# Side-chain edits in a minibinder against a bacterial PIN domain

A binder at this site must reconcile two kinds of chemistry. The target, a bacterial PIN domain-containing protein, offers small and aliphatic side chains on neighbouring helices, alongside polar groups and an acidic loop. Covering the nonpolar surface costs the nearby polar groups some of their water. All structures and binding effects described here are computed, and none has been measured.

Target sequence: MNILLDTHILLWAAGNPGRLSKEAHALISDPENVLYFSAASLWEIAIKRGLGRTDFEADPRLLRRGLLDNGYAELSINSAHAAALDQLPPIHKDPFDRILIAQSIVEGLVLVTADEMIGRYPGPVRLV

Starting 64-residue minibinder: SQAELARQAVHSARLFAYRLKGGWYIAAEKAANGFNRLLDRLDSERVKEQLRQRFDEITAEVLA

Modelled complex:
């Protein structure tokens, strides 16, 4: 299964695995699964770390290097992803969540998230 | 081929050891799970036991 991790799941998998649900842990540790992270998540981390959010304390440059070195695949944002935002229902307004959902739809990835609001969107979402 | 599966298993053992040394615990676990999945596809119990021993040797060498 080709998985896109949302930003919190990504941060927990990389540095705080005790916060992962049993289901998230099983998905991320399964050798048959390919794990992606989005450039949008690194952007979100950079912004929210700069704002002092304690749940976003990772250095995004070090995180990116570690992810790539440890078997995660990077997903760039392109214009098809941006255009797909227009097709999403206005369920909530978080721009980082919305671009991740758009990317999952366009690229055919399963978006793994613990956020119930994301689970309300159409598309391949796995609520963990 | 059986030889390719065995080579892939050794590669997974190395990934486990280096990821564990670096503190990337879930990535290390994924590599260990991959090693076990590759062993399940091998025909020879003798080769499986040799690979389990090799896994432990690699881990000890990398963590030393």
């Amino acid at each position: 299964m080709n998985i896109l991790l949302d930003t919190h799941i990504l941060l927990w998998a990389a540095g705080n695995p005790g916060r992962l649900s049993k289901e998230a842990h099983a998905l991320i540790s399964d050798p048959e699964n390919v794990l992606y992270f989005s450039a949008a998540s690194l952007w979100e981390i950079a912004i929210k770390r700069g704002l002092g959010r304690t749940d976003f304390e990772a250095d995004p440059r070090l995180l990116r290097r570690g992810l790539l070195d440890n078997g995660y695949a990077e997903l760039s944002i392109n214009s098809a992803h941006a255009a797909a935002l227009d097709q999403l229902p206005p369920i909530h307004k978080d721009p980082f969540d919305r671009i991740l959902i758009a990317q999952s739809i366009v690229e055919g990835l399963v978006l793994v998230t613990a956020d119930e609001m994301i689970g309300r969107y159409p598309g391949p979402v796995r609520l963990v | 081929s059986q030889a390719e599966l065995a080579r892939q298993a050794v590669h997974s053992a190395r990934l486990f050891a280096y990821r564990l040394k670096g503190g990337w615990y879930i990535a290390a676990e994924k590599a260990a799970n991959g090693f076990n999945r590759l062993l399940d596809r091998l025909d020879s119990e003798r080769v499986k036991e040799q690979l389990r021993q090799r896994f432990d040797e690699i881990t000890a060498e990398v963590l030393a």

Edits refer to the binder. Each variant is made from and compared with the reference, the best design so far, which is initially the starting design.

## p.Trp24Asn/p.Lys30Leu

Binder Trp24, in the loop between the first two helices, rests against target Ala14, Gly66, Leu67 and Asn70. Binder Lys30, in helix 2, lies along target Ser29, Asp30 and Pro31 and hydrogen-bonds to the backbone of target Asn33. Predicted binding is weaker, with no reliable pose. Losing either the large ring or the hydrogen-bond donor could be responsible.

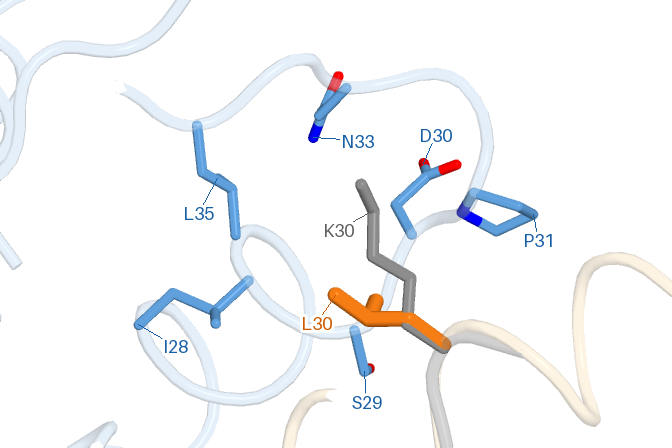
p.Lys30Leu is overlaid on the reference pose, with the old side chain gray, the new one orange, and target residues, including Ser29, Asp30, Pro31 and Asn33, blue. Only one of the repeated predictions is pictured each time, with dashes for its possible hydrogen bonds; the description keeps to bonds found in a majority of the models.

## p.Arg19Asn/p.Glu29Thr

Binder Arg19, in helix 1, leans on target Asn70, while binder Glu29, in helix 2, hydrogen-bonds to target His25 and touches target Ser29. The pair is predicted to be deleterious, and the binder's placement becomes uncertain. Both replacements are shorter and may fail to reach their partners.

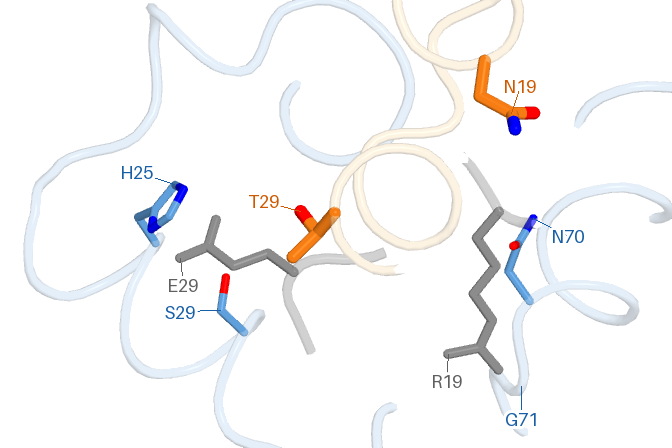
p.Arg19Asn/p.Glu29Thr is shown with target His25, Ser29, Asn70 and Gly71.

## p.Arg19Lys

This edit keeps the positive charge beside target Asn70 but exchanges a guanidinium for an amine. Predicted affinity falls, and no dependable pose emerges. Charge alone therefore seems insufficient, and the broad, flat end of arginine may fit the target's amide better.

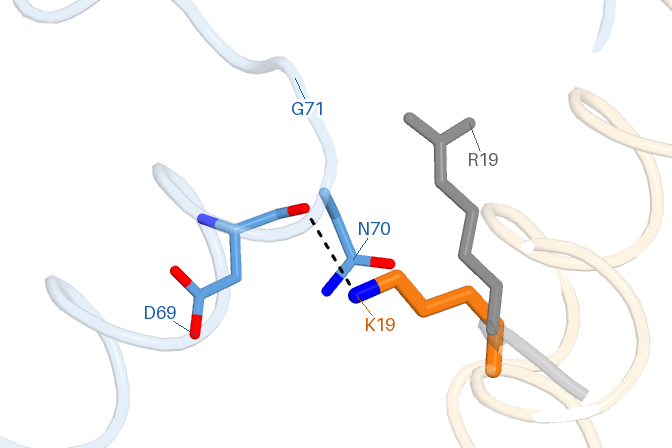
p.Arg19Lys is shown with target Asp69, Asn70 and Gly71.

## p.Glu29Ala

Alanine removes the binder carboxylate that hydrogen-bonds to target His25. The edit is expected to hurt, and the complex is poorly defined. Because alanine suits helices, the lost interaction is a likelier cause than a disturbed fold.

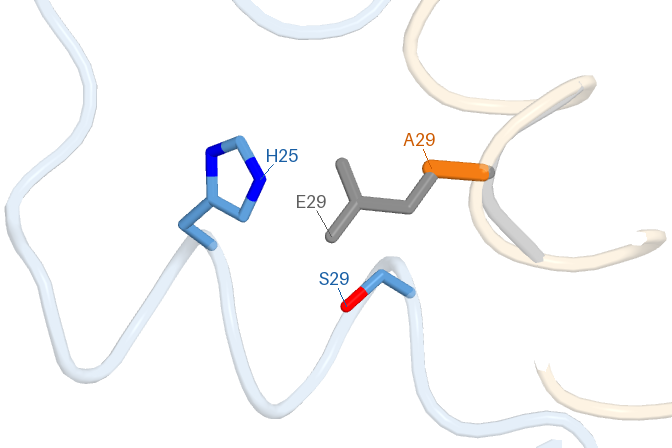
p.Glu29Ala is overlaid on the reference pose beside target His25 and Ser29.

## p.Glu29Ser

Serine puts a small hydroxyl where binder Glu29 reaches target His25 and Ser29. Predicted binding is reduced, again without a trustworthy pose. Serine can form hydrogen bonds, but it probably lacks the length or charge needed here.

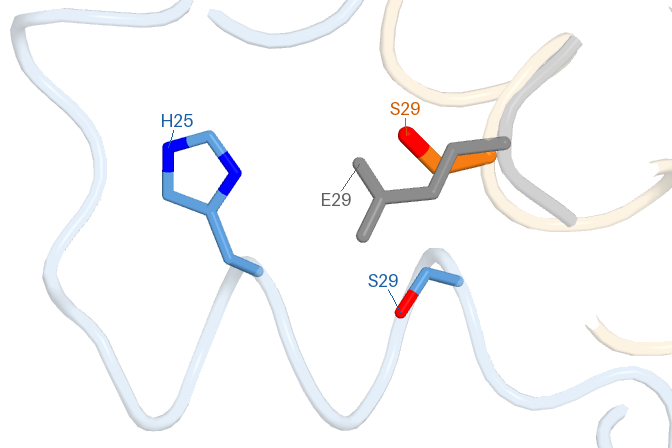
p.Glu29Ser is shown with target His25 and Ser29.

## p.Trp24His/p.Asn33Thr

Binder Trp24 covers the patch around target Leu67. Binder Asn33, in helix 2, hydrogen-bonds to the backbone of target Ser29 and touches target Pro31. Predicted binding is weaker, and the new contacts cannot be assigned. Histidine offers less nonpolar surface and threonine less reach, but their effects are not separated.

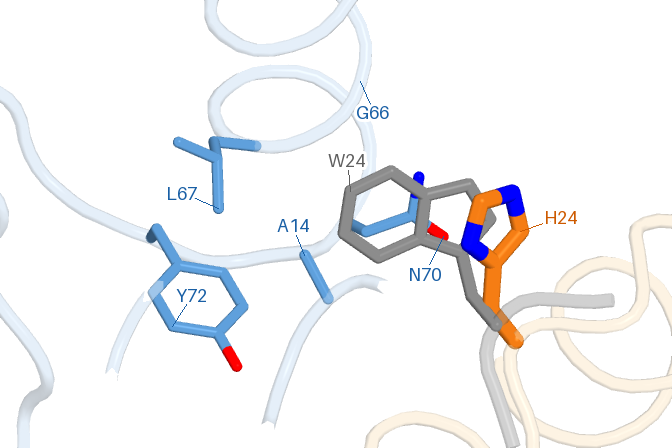
p.Trp24His is overlaid on the reference pose among target Ala14, Gly66, Leu67 and Asn70.

## p.Glu29Asp/p.Asn33Pro

These edits alter the binder's hydrogen-bond partners for target His25 and the target Ser29 backbone. Together they are predicted to be deleterious, leaving the binding mode unresolved. Aspartate shortens the acid, but proline both removes the side-chain amide and tends to break helices, so aspartate cannot be judged on its own.

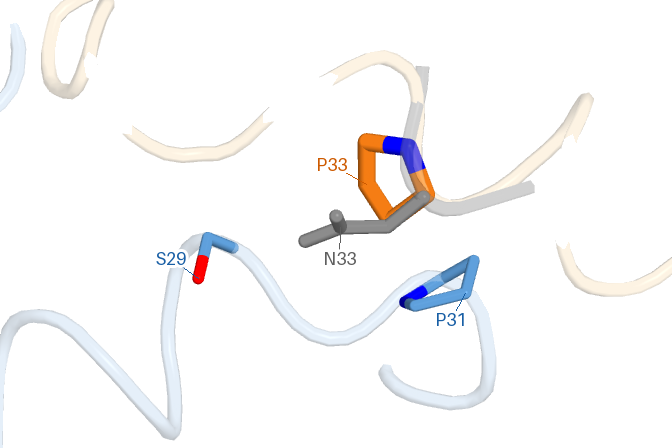
p.Asn33Pro is overlaid on the reference pose beside target Ser29 and Pro31.

## p.Arg19Val/p.Glu29Ser

Two long, charged binder residues, which meet target Asn70 and His25 respectively, become short and neutral. Predicted affinity falls, and the model settles on no clear arrangement. Since p.Glu29Ser is unfavorable alone, this variant says little about valine.

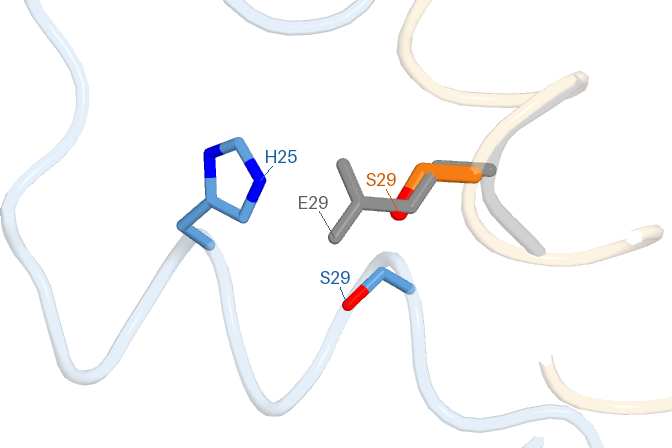
p.Glu29Ser is overlaid on the reference pose beside target His25 and Ser29.

## p.Ile26Lys

Binder Ile26, early in helix 2, nestles among target Pro17, His25, Ile28 and Ser29. Lysine here is expected to hurt, and the pose is unreliable. A charged amine is probably costly to shield from water against the target's proline and isoleucine.

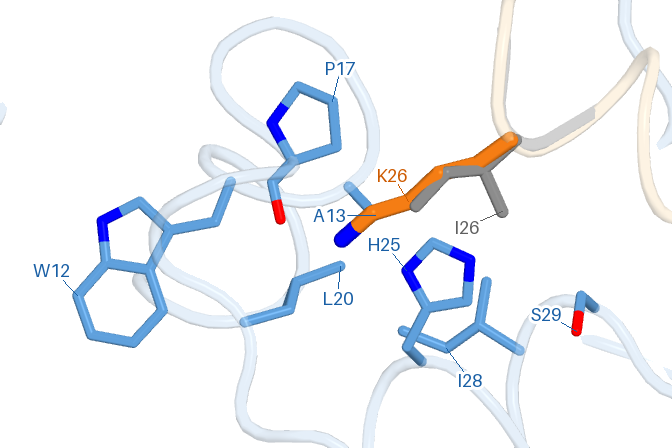
p.Ile26Lys is overlaid on the reference pose near target Pro17, His25, Ile28 and Ser29.

## p.Trp24Asn/p.Arg37Ser

Binder Trp24 spans target Ala14 and Leu67, while binder Arg37, in helix 2, forms salt bridges with target Asp30 and Glu32 and touches target Pro31. Predicted binding is reduced, with no well-defined complex. Trp24 has now been replaced in several unfavorable variants, which makes it a suspect, although never an isolated one so far.

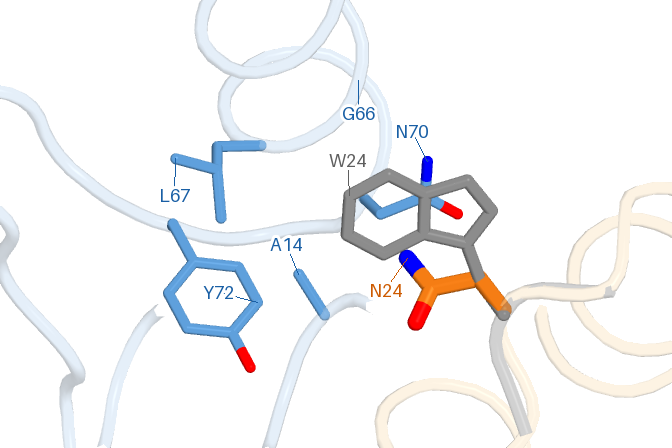
p.Trp24Asn is overlaid on the reference pose among target Ala14, Gly66, Leu67 and Asn70.

## p.Arg37Phe

An uncharged ring replaces the binder arginine that pairs with target Asp30 and Glu32. The edit is predicted to be about neutral and is not carried forward. Binder Phe37 lies against target Glu32, and binder Lys30 gains a contact with target Leu35. The salt bridges may be worth little because water competes for them, or the new packing may offset their loss.

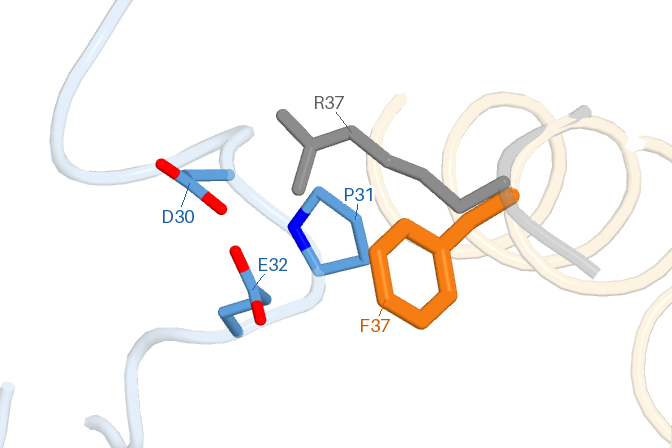
p.Arg37Phe is shown with target Asp30, Pro31 and Glu32.

## p.Trp24Tyr

Tyrosine keeps an aromatic ring where binder Trp24 meets target Ala14, Gly66, Leu67 and Asn70. Predicted binding is weaker, and the binder has no secure placement. This single edit suggests that aromaticity is not enough. The small target alanine and glycine may leave a space that the larger indole fills better.

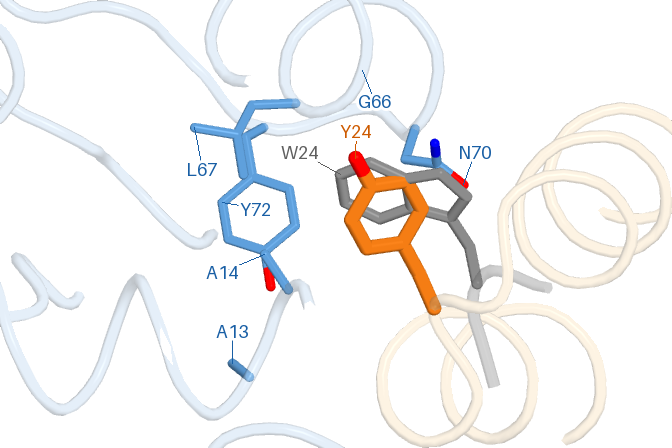
p.Trp24Tyr is shown with target Ala14, Gly66, Leu67 and Asn70.

## p.Gly34Lys

Binder Gly34, within helix 2, only grazes target Pro31. With lysine, predicted affinity rises sharply, and this variant becomes the reference. Binder Lys34 now rests on the proline, plausibly through its methylene groups. Replacing glycine may also steady the helix that carries much of the interface. The positive charge could suit the acidic target loop, although no salt bridge from Lys34 appears.

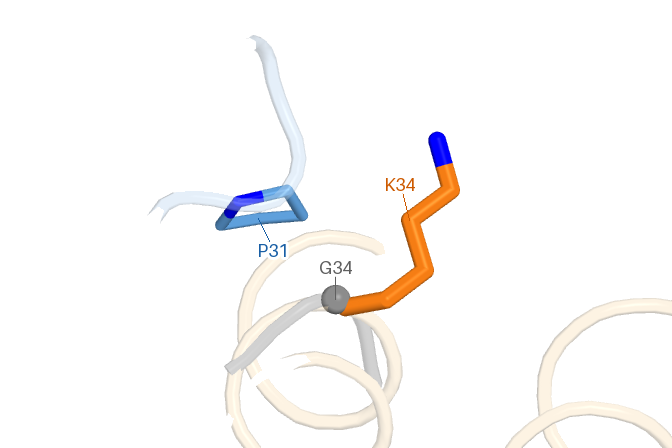
p.Gly34Lys is shown with target Pro31.

## p.Ile26Val

Valine trims one carbon from the binder residue seated among target Pro17, His25, Ile28 and Ser29. Predicted binding is essentially unchanged, and the reference stays. Binder Val26 loses target His25 but keeps the other contacts. Unlike lysine, it preserves a branched nonpolar surface, which appears to be what this position needs.

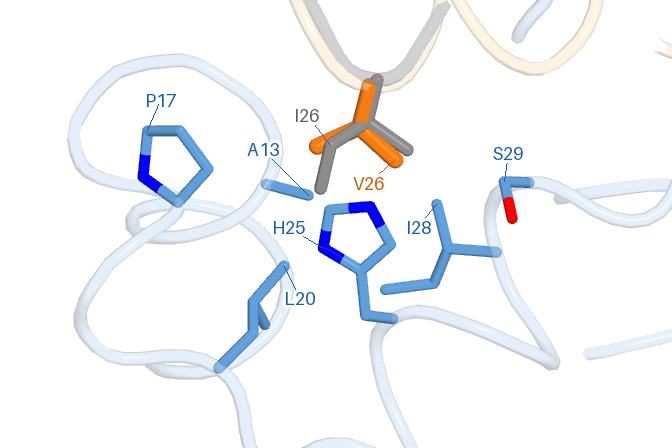
p.Ile26Val is shown with target Pro17, His25, Ile28 and Ser29.

## p.Tyr25Glu/p.Ile26Val

Binder Tyr25, at the start of helix 2, has no persistent target contact, whereas binder Ile26 sits against target Pro17, His25, Ile28 and Ser29. The pair is predicted to be beneficial, and both edits join Lys34 in the reference. Binder Glu25 just brushes target Pro17, Val26 packs as in the preceding variant, and Glu29 loses its packing on target His25 while keeping the hydrogen bond.

Since valine alone is neutral, the gain points to Glu25, at least alongside Val26. The contacts do not explain it. One possibility is that an acid near the helix's amino terminus stabilizes the binder.

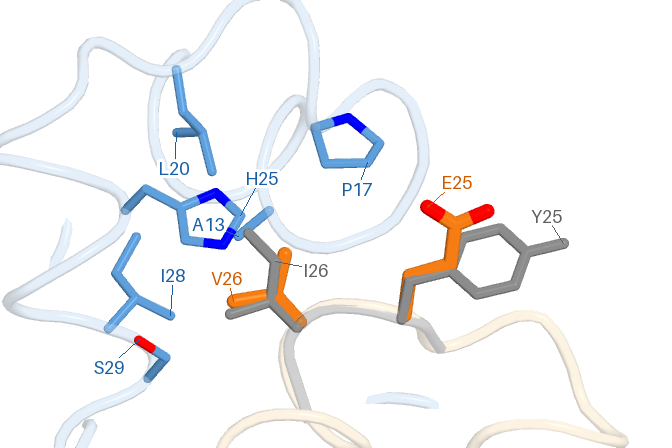
p.Tyr25Glu/p.Ile26Val is shown with target Pro17, His25, Ile28 and Ser29.

## p.Arg19Glu/p.Lys34Glu

These edits reverse the charges of the binder residues resting on target Asn70 and Pro31. Predicted binding is much weaker, no credible pose remains, and the reference stands. Binder Glu34 may be repelled by target Asp30 and Glu32, and binder Glu19 by target Asp69. The loss cannot be divided between them, especially as even lysine is unfavorable at position 19.

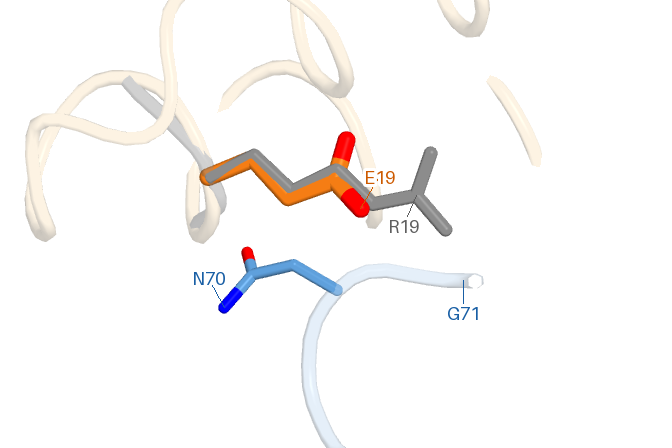
p.Arg19Glu is overlaid on the reference pose beside target Asn70 and Gly71.

## The design with p.Tyr25Glu/p.Ile26Val/p.Gly34Lys

The last reference is the best design overall. Its interface is modelled with confidence, and its predicted binding is much stronger than that of the starting design.

Final sequence: SQAELARQAVHSARLFAYRLKGGWEVAAEKAANKFNRLLDRLDSERVKEQLRQRFDEITAEVLA

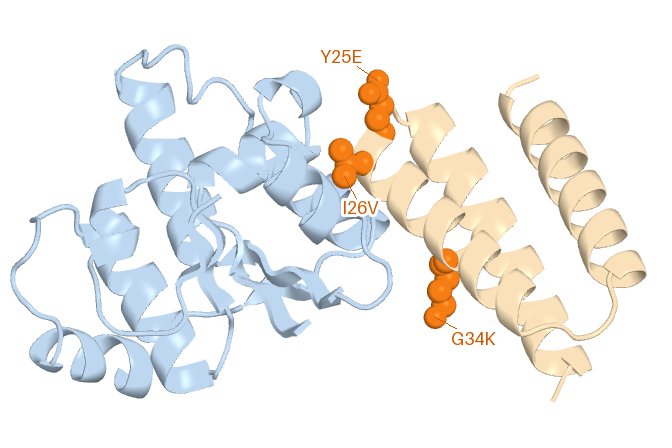
The final complex has the target in pale blue, the binder in pale orange and the side chains that differ from the start as orange spheres.

## What this target wants from a binder

The predictions favor tryptophan at binder position 24, over target Ala14, Gly66 and Leu67, and a branched nonpolar residue, isoleucine or valine, at position 26, against target Pro17 and Ile28. They also favor arginine at position 19 beside target Asn70 and glutamate at position 29 to reach target His25. Binder Lys30 and Asn33 hydrogen-bond to the target backbone and seem worth keeping, although neither is tested alone.

The largest predicted gain comes from lysine in place of glycine at binder position 34, against target Pro31. Glutamate at binder position 25 is expected to help alongside Val26, and position 37 accepts phenylalanine about as well as arginine.

The predictions argue against smaller side chains at binder positions 19, 24 and 29 and against lysine at position 26. On the weaker evidence of paired edits, they also disfavor proline at position 33 and acids at positions 19 and 34.